Engineer: A phenylalanine near the end of the target's last helix marks this site, on an archaeal acyl-CoA thioesterase. The binder is a nanobody.

Target sequence: MQSHFMNEFVYKYRVAWVDTDALGVMHFSNYFRICERTEEEFMRAIGLSFDPSHKVSLPRVKAECTFKYPLRYNDEAIITMKLKEIGRKHMKYSFEIKNASNDIISASCEIVVVAINDQFKSIELPNELIYKIKSFFNEN

Starting nanobody: QLQLVESGGGLVQAGGSMRLSCAASGTSDFVTMGWHRQAPGKQRELVAKILDKATAYDDSVKGRFTISRDNTKNTVYLQMNSLKVEDTAVYYCAATLPDDTANRYWGQGTQVTVSS

Co-folded model of the target and the binder:
Amino acid sequence: MQSHFMNEFVYKYRVAWVDTDALGVMHFSNYFRICERTEEEFMRAIGLSFDPSHKVSLPRVKAECTFKYPLRYNDEAIITMKLKEIGRKHMKYSFEIKNASNDIISASCEIVVVAINDQFKSIELPNELIYKIKSFFNEN
Amino acid sequence: QLQLVESGGGLVQAGGSMRLSCAASGTSDFVTMGWHRQAPGKQRELVAKILDKATAYDDSVKGRFTISRDNTKNTVYLQMNSLKVEDTAVYYCAATLPDDTANRYWGQGTQVTVSS
């Protein structure tokens, strides 16, 4: 059995009281928030924190999650983000969200972002973003 | 002239620890730096990589190895804990440049031998 190096970014998040519903399980909408936080932490980690004065933004144009098992208050979630696609104007990320203590997969998600300018028109991804993304995820 | 120089390899008992260093000279701005290894009779494989503060690890070393980078010294480190005999390999430092992220620059390698 060959070991395969996975080109991925890993983020850990402890489920907070505010993340849960009345039964103590993470509300489905907060899965999207921790996916977004994972991407934000990746961008910060590679030195590309976005400033409100920038004329380029990366809105989410599609987001989906398949929920498999609940996360509960105080669980530590491990979010594994992978680059599925990178084009001239878009990126698609996948996320696997897993409970750290028992390795049960809680959800699988995909998010698509598109680069736009301040007039809401699609534009090419900034070159610095492209080369850092490709260098980190080994996409050729 | 760009050079990557590894140091810190050698012989260690299983369960022990070792720290590898890789110093880059002659250039200013690598995008990604990392460590690969090649065991006898096997292909070279990526062990760990770092871009700024973002890190990635091969599953076989996750939790035992830690990559870090000191940008002021243009140096990358690999802290290897809980070493196993199967970690025995030549370890190579690698780096990529902003203009050519498809190509890697390699050091000459440093031998790590883990004895049982």

How do they meet?

Analyst: That phenylalanine is the target's Phe136, and the binder's CDR2 gathers Lys49, Leu51, Ala54 and Ala56 around it. CDR1 and CDR3 meet the same helix at target Tyr131, Lys132 and Ser135. Numbering is sequential along each chain, with no antibody scheme. All structures and outcomes here come from a model that predicts and scores the interface, and none is confirmed by experiment.

Engineer: What does D58M do? Binder Asp58, in CDR2, only grazes target His4.

Analyst: Predicted binding is improved, and this candidate becomes the reference, the design on which changes are made and judged. Met58 rests against target Phe5, and binder Asp59 gains a backbone hydrogen bond with target His4. A nonpolar side chain probably suits that ring better than a carboxylate does.

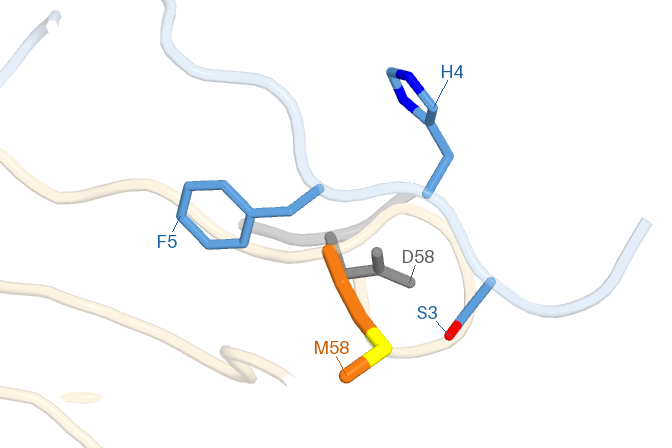
D58M near target Ser3, His4 and Phe5, with the old side chain gray, the new one orange and target residues blue. Throughout, dashed lines are the polar contacts of just the one model drawn; a bond that most other predictions lack is treated as absent in the text.

Engineer: And L97V in CDR3, where the leucine has no consistent target contact?

Analyst: Predicted binding is essentially unchanged, so Leu97 stays. Valine finds no partner either, which may explain why it matters little despite some contact shifts elsewhere.

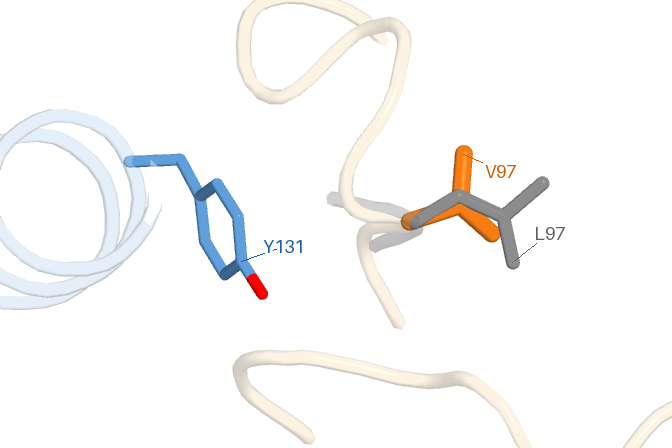
L97V with target Tyr131.

Engineer: Binder Leu51 lies against target Ile46, Lys132 and Phe136. What about L51G?

Analyst: It ranks far lower, and the model cannot place the binder with confidence. The likely cause is the loss of a hydrophobic side chain bridging two target helices.

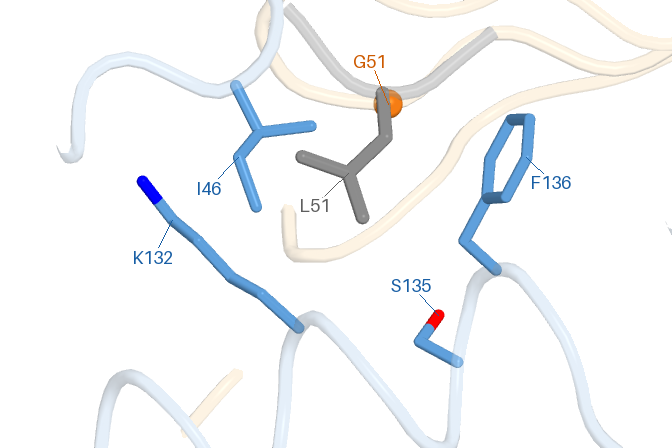
L51G laid onto the reference pose, with target Ile46, Lys132, Ser135 and Phe136.

Engineer: Suppose that same leucine gets L51Y, together with L97Y at the noncontacting CDR3 position?

Analyst: This candidate is far less likely to bind, by the model, and both leucines stay. Again no reliable pose emerges. Tyrosine may be too bulky for the space Leu51 fills, but the two changes cannot be separated.

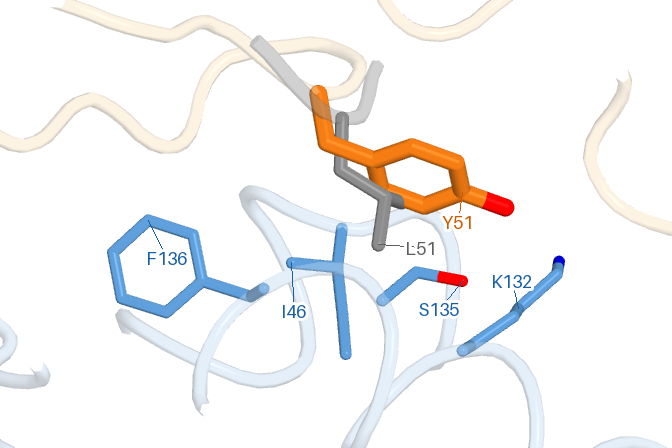
L51Y among target Ile46, Lys132, Ser135 and Phe136.

Engineer: How does N103T fare? Asn103, in CDR3, makes no lasting contact with the target.

Analyst: It is superior by the score and joins the reference. Thr103 has no steady partner either, but binder Lys49 gains a hydrogen bond to the backbone of target Ser135. The effect may be indirect, through loop shape.

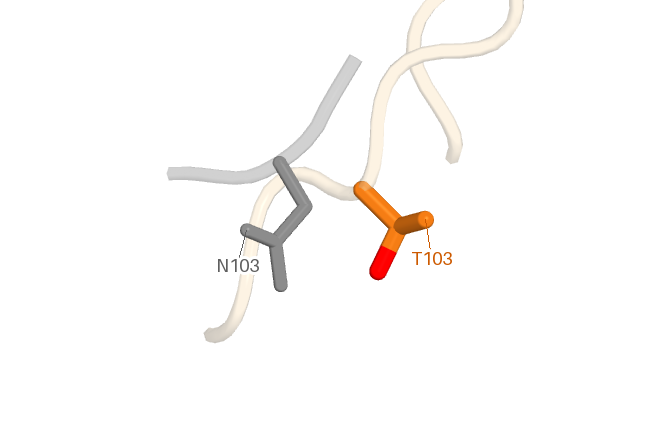
N103T, with no target residue close enough to be drawn.

Engineer: Binder Tyr57 shares a backbone hydrogen bond with target Met6. What happens with Y57M?

Analyst: Predicted binding is reduced, so tyrosine stays. Met57 has no regular contact, and the binder loses both Lys49's bond to target Ser135 and Asp52's contact with target Ala45. Methionine has the same backbone atoms, so the ring presumably helps position them.

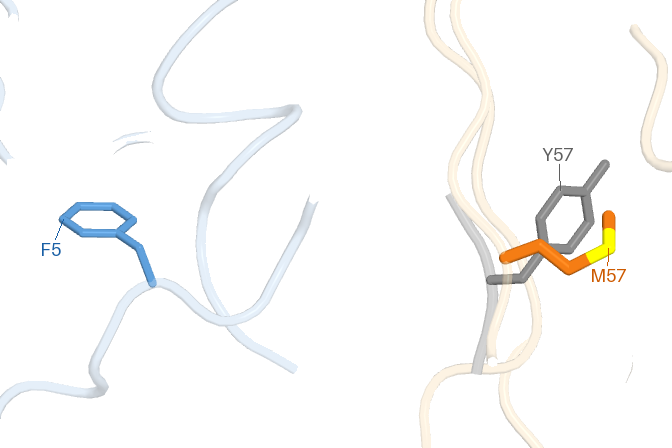
Y57M beside target Phe5.

Engineer: What about T32A in CDR1? The threonine hydrogen-bonds to target Ser135.

Analyst: That candidate is expected to be a much weaker binder and is set aside. Ala32 lacks the bond and just brushes target Glu139. Binder Pro98 gains contact with target Tyr131, while binder Asp52 leaves target Ala45. Either the lost hydroxyl or the lost bulk could be responsible.

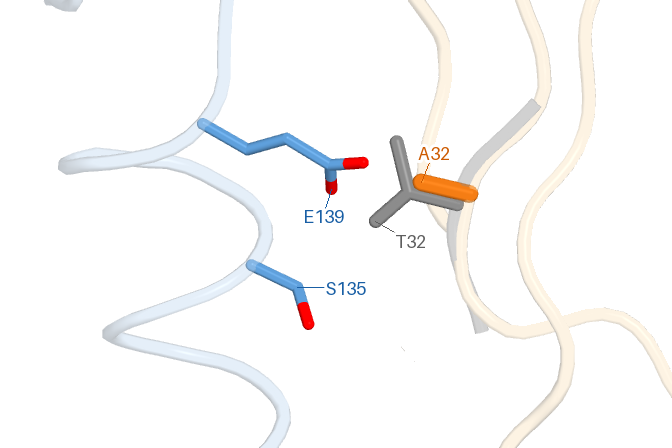
T32A with target Ser135 and Glu139.

Engineer: In the reference, CDR3's Asp100 leans on target Tyr131 and hydrogen-bonds to it. How does D100I compare?

Analyst: It is inferior by the score, and Asp100 remains. Isoleucine keeps no steady contact, probably because its side chain cannot accept a hydrogen bond from the tyrosine.

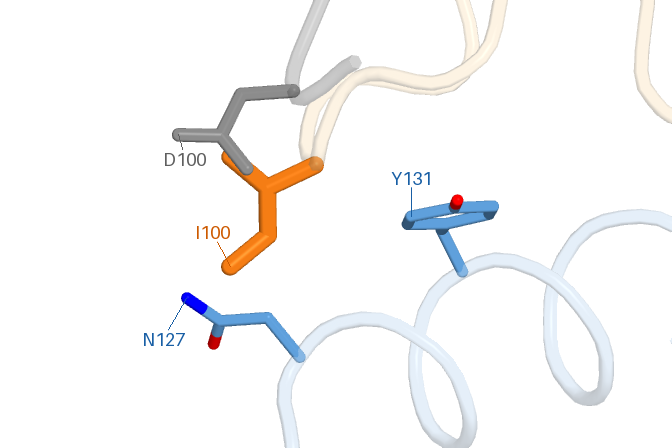
D100I with target Asn127 and Tyr131.

Engineer: And D52S? Binder Asp52 sits against target Ala45 and Ile46.

Analyst: The candidate ranks lower and is dropped. Serine keeps the Ile46 contact but loses Ala45, perhaps because it is too short to cover that helix end.

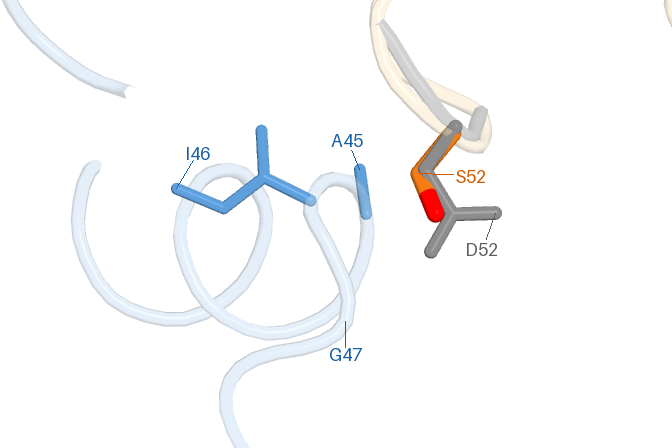
D52S near target Ala45, Ile46 and Gly47.

Engineer: Binder Met58 now touches target Ser3 and Phe5. What does M58I give?

Analyst: A binder expected to be weaker, so methionine stays. Ile58 meets target Phe5 and Met6, but binder Lys49 and Ala56 lose Phe5, and Lys49 also loses its bond to target Ser135. A branched side chain may fit this N-terminal stretch less well than a flexible one.

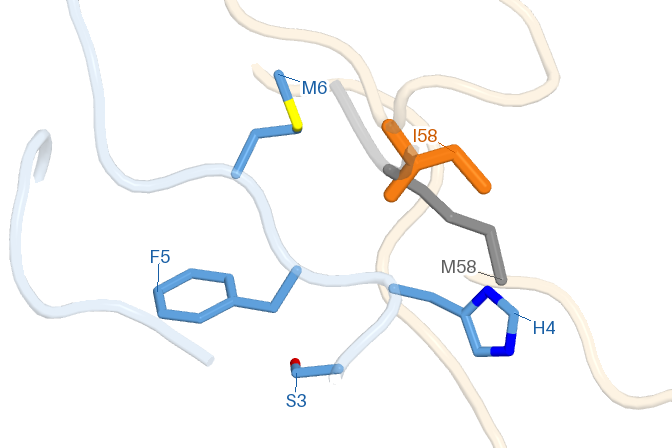
M58I alongside target Ser3, His4, Phe5 and Met6.

Engineer: What of P98Y in CDR3, where proline only skims target Tyr131?

Analyst: It ranks about level, and the reference holds. Tyr98 lies against target Glu128 and Tyr131, and the contacts do not explain why that brings no gain.

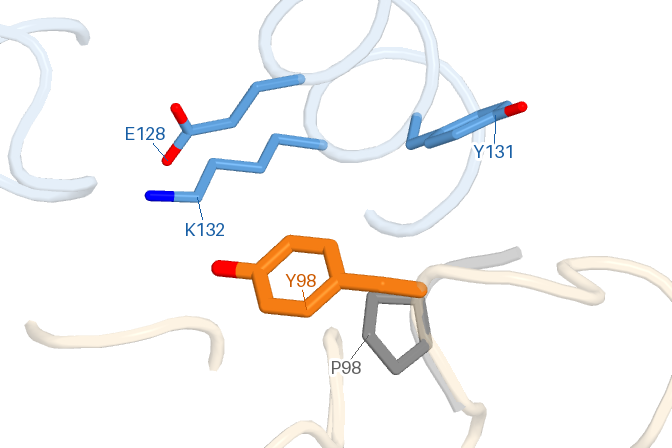
P98Y with target Glu128, Tyr131 and Lys132.

Engineer: How about T55F with A56R? Binder Thr55 lightly touches target Glu8 and Phe136, while binder Ala56 nestles against target Phe5 and Phe136.

Analyst: Predicted binding is greatly reduced, and neither is kept. Phe55 merely grazes target Phe136. Arg56 reaches target Phe5, Asn7, Glu8 and Phe136, bonding to the Glu8 backbone. However, binder Ala54 moves from target Phe42 to Ala45, binder Asp52 loses Ala45, and binder Asp59 loses its backbone bond with target His4. The added bulk seems to displace CDR2, though either change could be responsible.

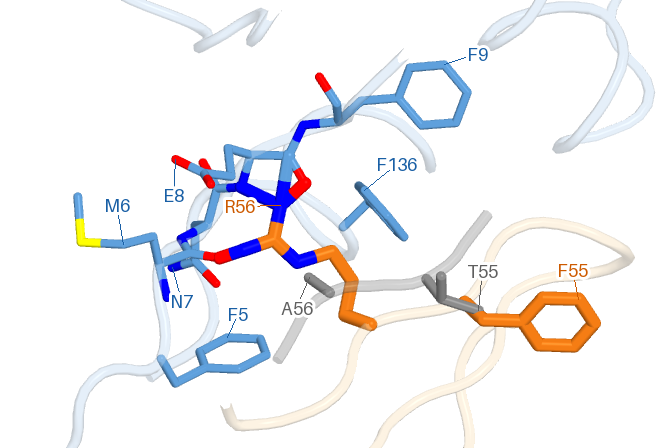
T55F and A56R with target Phe5, Met6, Asn7, Glu8, Phe9 and Phe136.

Engineer: And V31L with P98M? Val31, in CDR1, contacts target Lys132, and binder Pro98 still skims target Tyr131.

Analyst: This candidate is more likely to bind, by the model, and becomes the reference. Leu31 spans target Tyr131, Lys132 and Ser135, and Met98 reaches target Glu128. Binder Asp59 also adds hydrogen bonds to target Ser3 and His4. Longer side chains plausibly cover more of the helix, but neither change can take the credit alone.

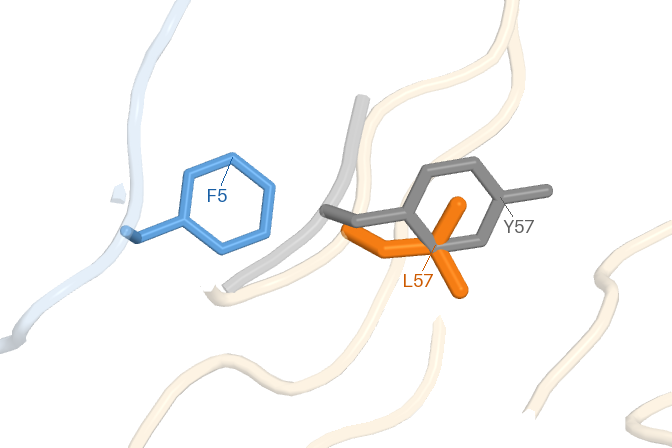
Y57L beside target Phe5.

Engineer: One candidate belongs just ahead of that pair: Y57L, made on the preceding reference, where binder Tyr57 has its backbone bond with target Met6. How does it compare there?

Analyst: It ranks lower and is not carried forward. Leu57 only brushes target Phe5 and Met6, and binder Lys49 loses its bond to target Ser135. As with methionine, a nonpolar chain apparently cannot replace the ring. The reference with V31L and P98M therefore retains Tyr57.

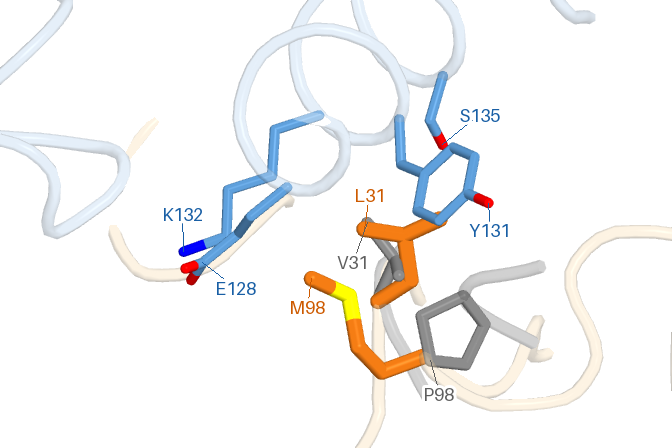
V31L and P98M with target Glu128, Tyr131, Lys132 and Ser135.

Engineer: On that reference, what does T32L do, given binder Thr32's hydrogen bond to target Ser135?

Analyst: Predicted binding is about the same, so Thr32 stays. Leu32 only just reaches Ser135, and binder Met58 and Ser60 lose contact with target Ser3. Since leucine is tolerated and alanine is not, filling space here may matter more than the hydrogen bond.

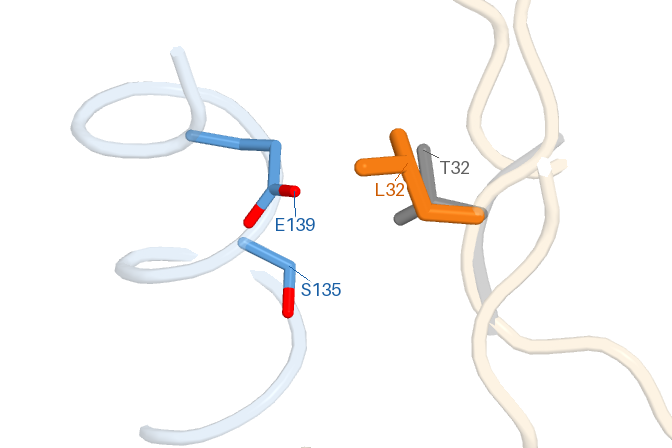
T32L with target Ser135 and Glu139.

Engineer: Which candidate ranks highest overall?

Analyst: The one carrying V31L, D58M, P98M and N103T. It ranks far above the start, and its predicted interface is confident.

Its sequence: QLQLVESGGGLVQAGGSMRLSCAASGTSDFLTMGWHRQAPGKQRELVAKILDKATAYMDSVKGRFTISRDNTKNTVYLQMNSLKVEDTAVYYCAATLMDDTATRYWGQGTQVTVSS

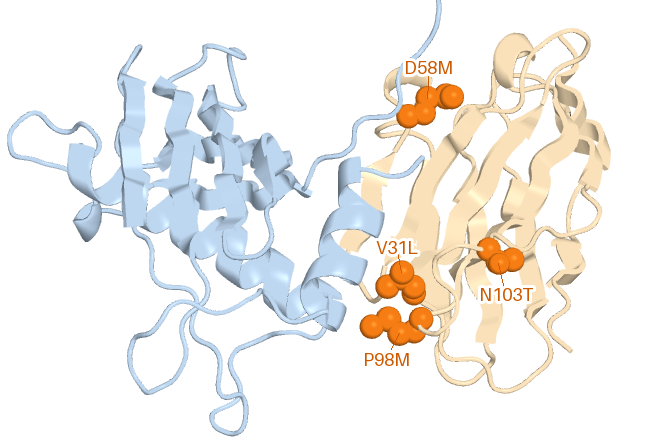
The whole final complex, with the target pale blue, the binder pale orange and side chains that differ from the start as orange spheres.

Engineer: What does this target want from a binder?

Analyst: The predictions favor a closely fitted CDR2 around target Phe136, with leucine at binder position 51, small alanines at 54 and 56, and Lys49 bonding to the target backbone. Aspartate is preferred to serine at 52. Along the target's N-terminal stretch, they favor the binder's aromatic Tyr57 and flexible, nonpolar Met58, with Asp59 supplying hydrogen bonds.

Against the target's last helix, they favor binder Leu31 and Met98 as a pair, something larger than alanine at 32, and a hydrogen-bond acceptor at 100. Threonine is preferred at 103, without direct contact. They disfavor stripping the side chain at 51, enlarging 55 and 56 together, replacing the ring at 57 with an aliphatic chain, and putting isoleucine at 58. Added contacts alone do not ensure better predicted binding, especially when existing ones are disturbed.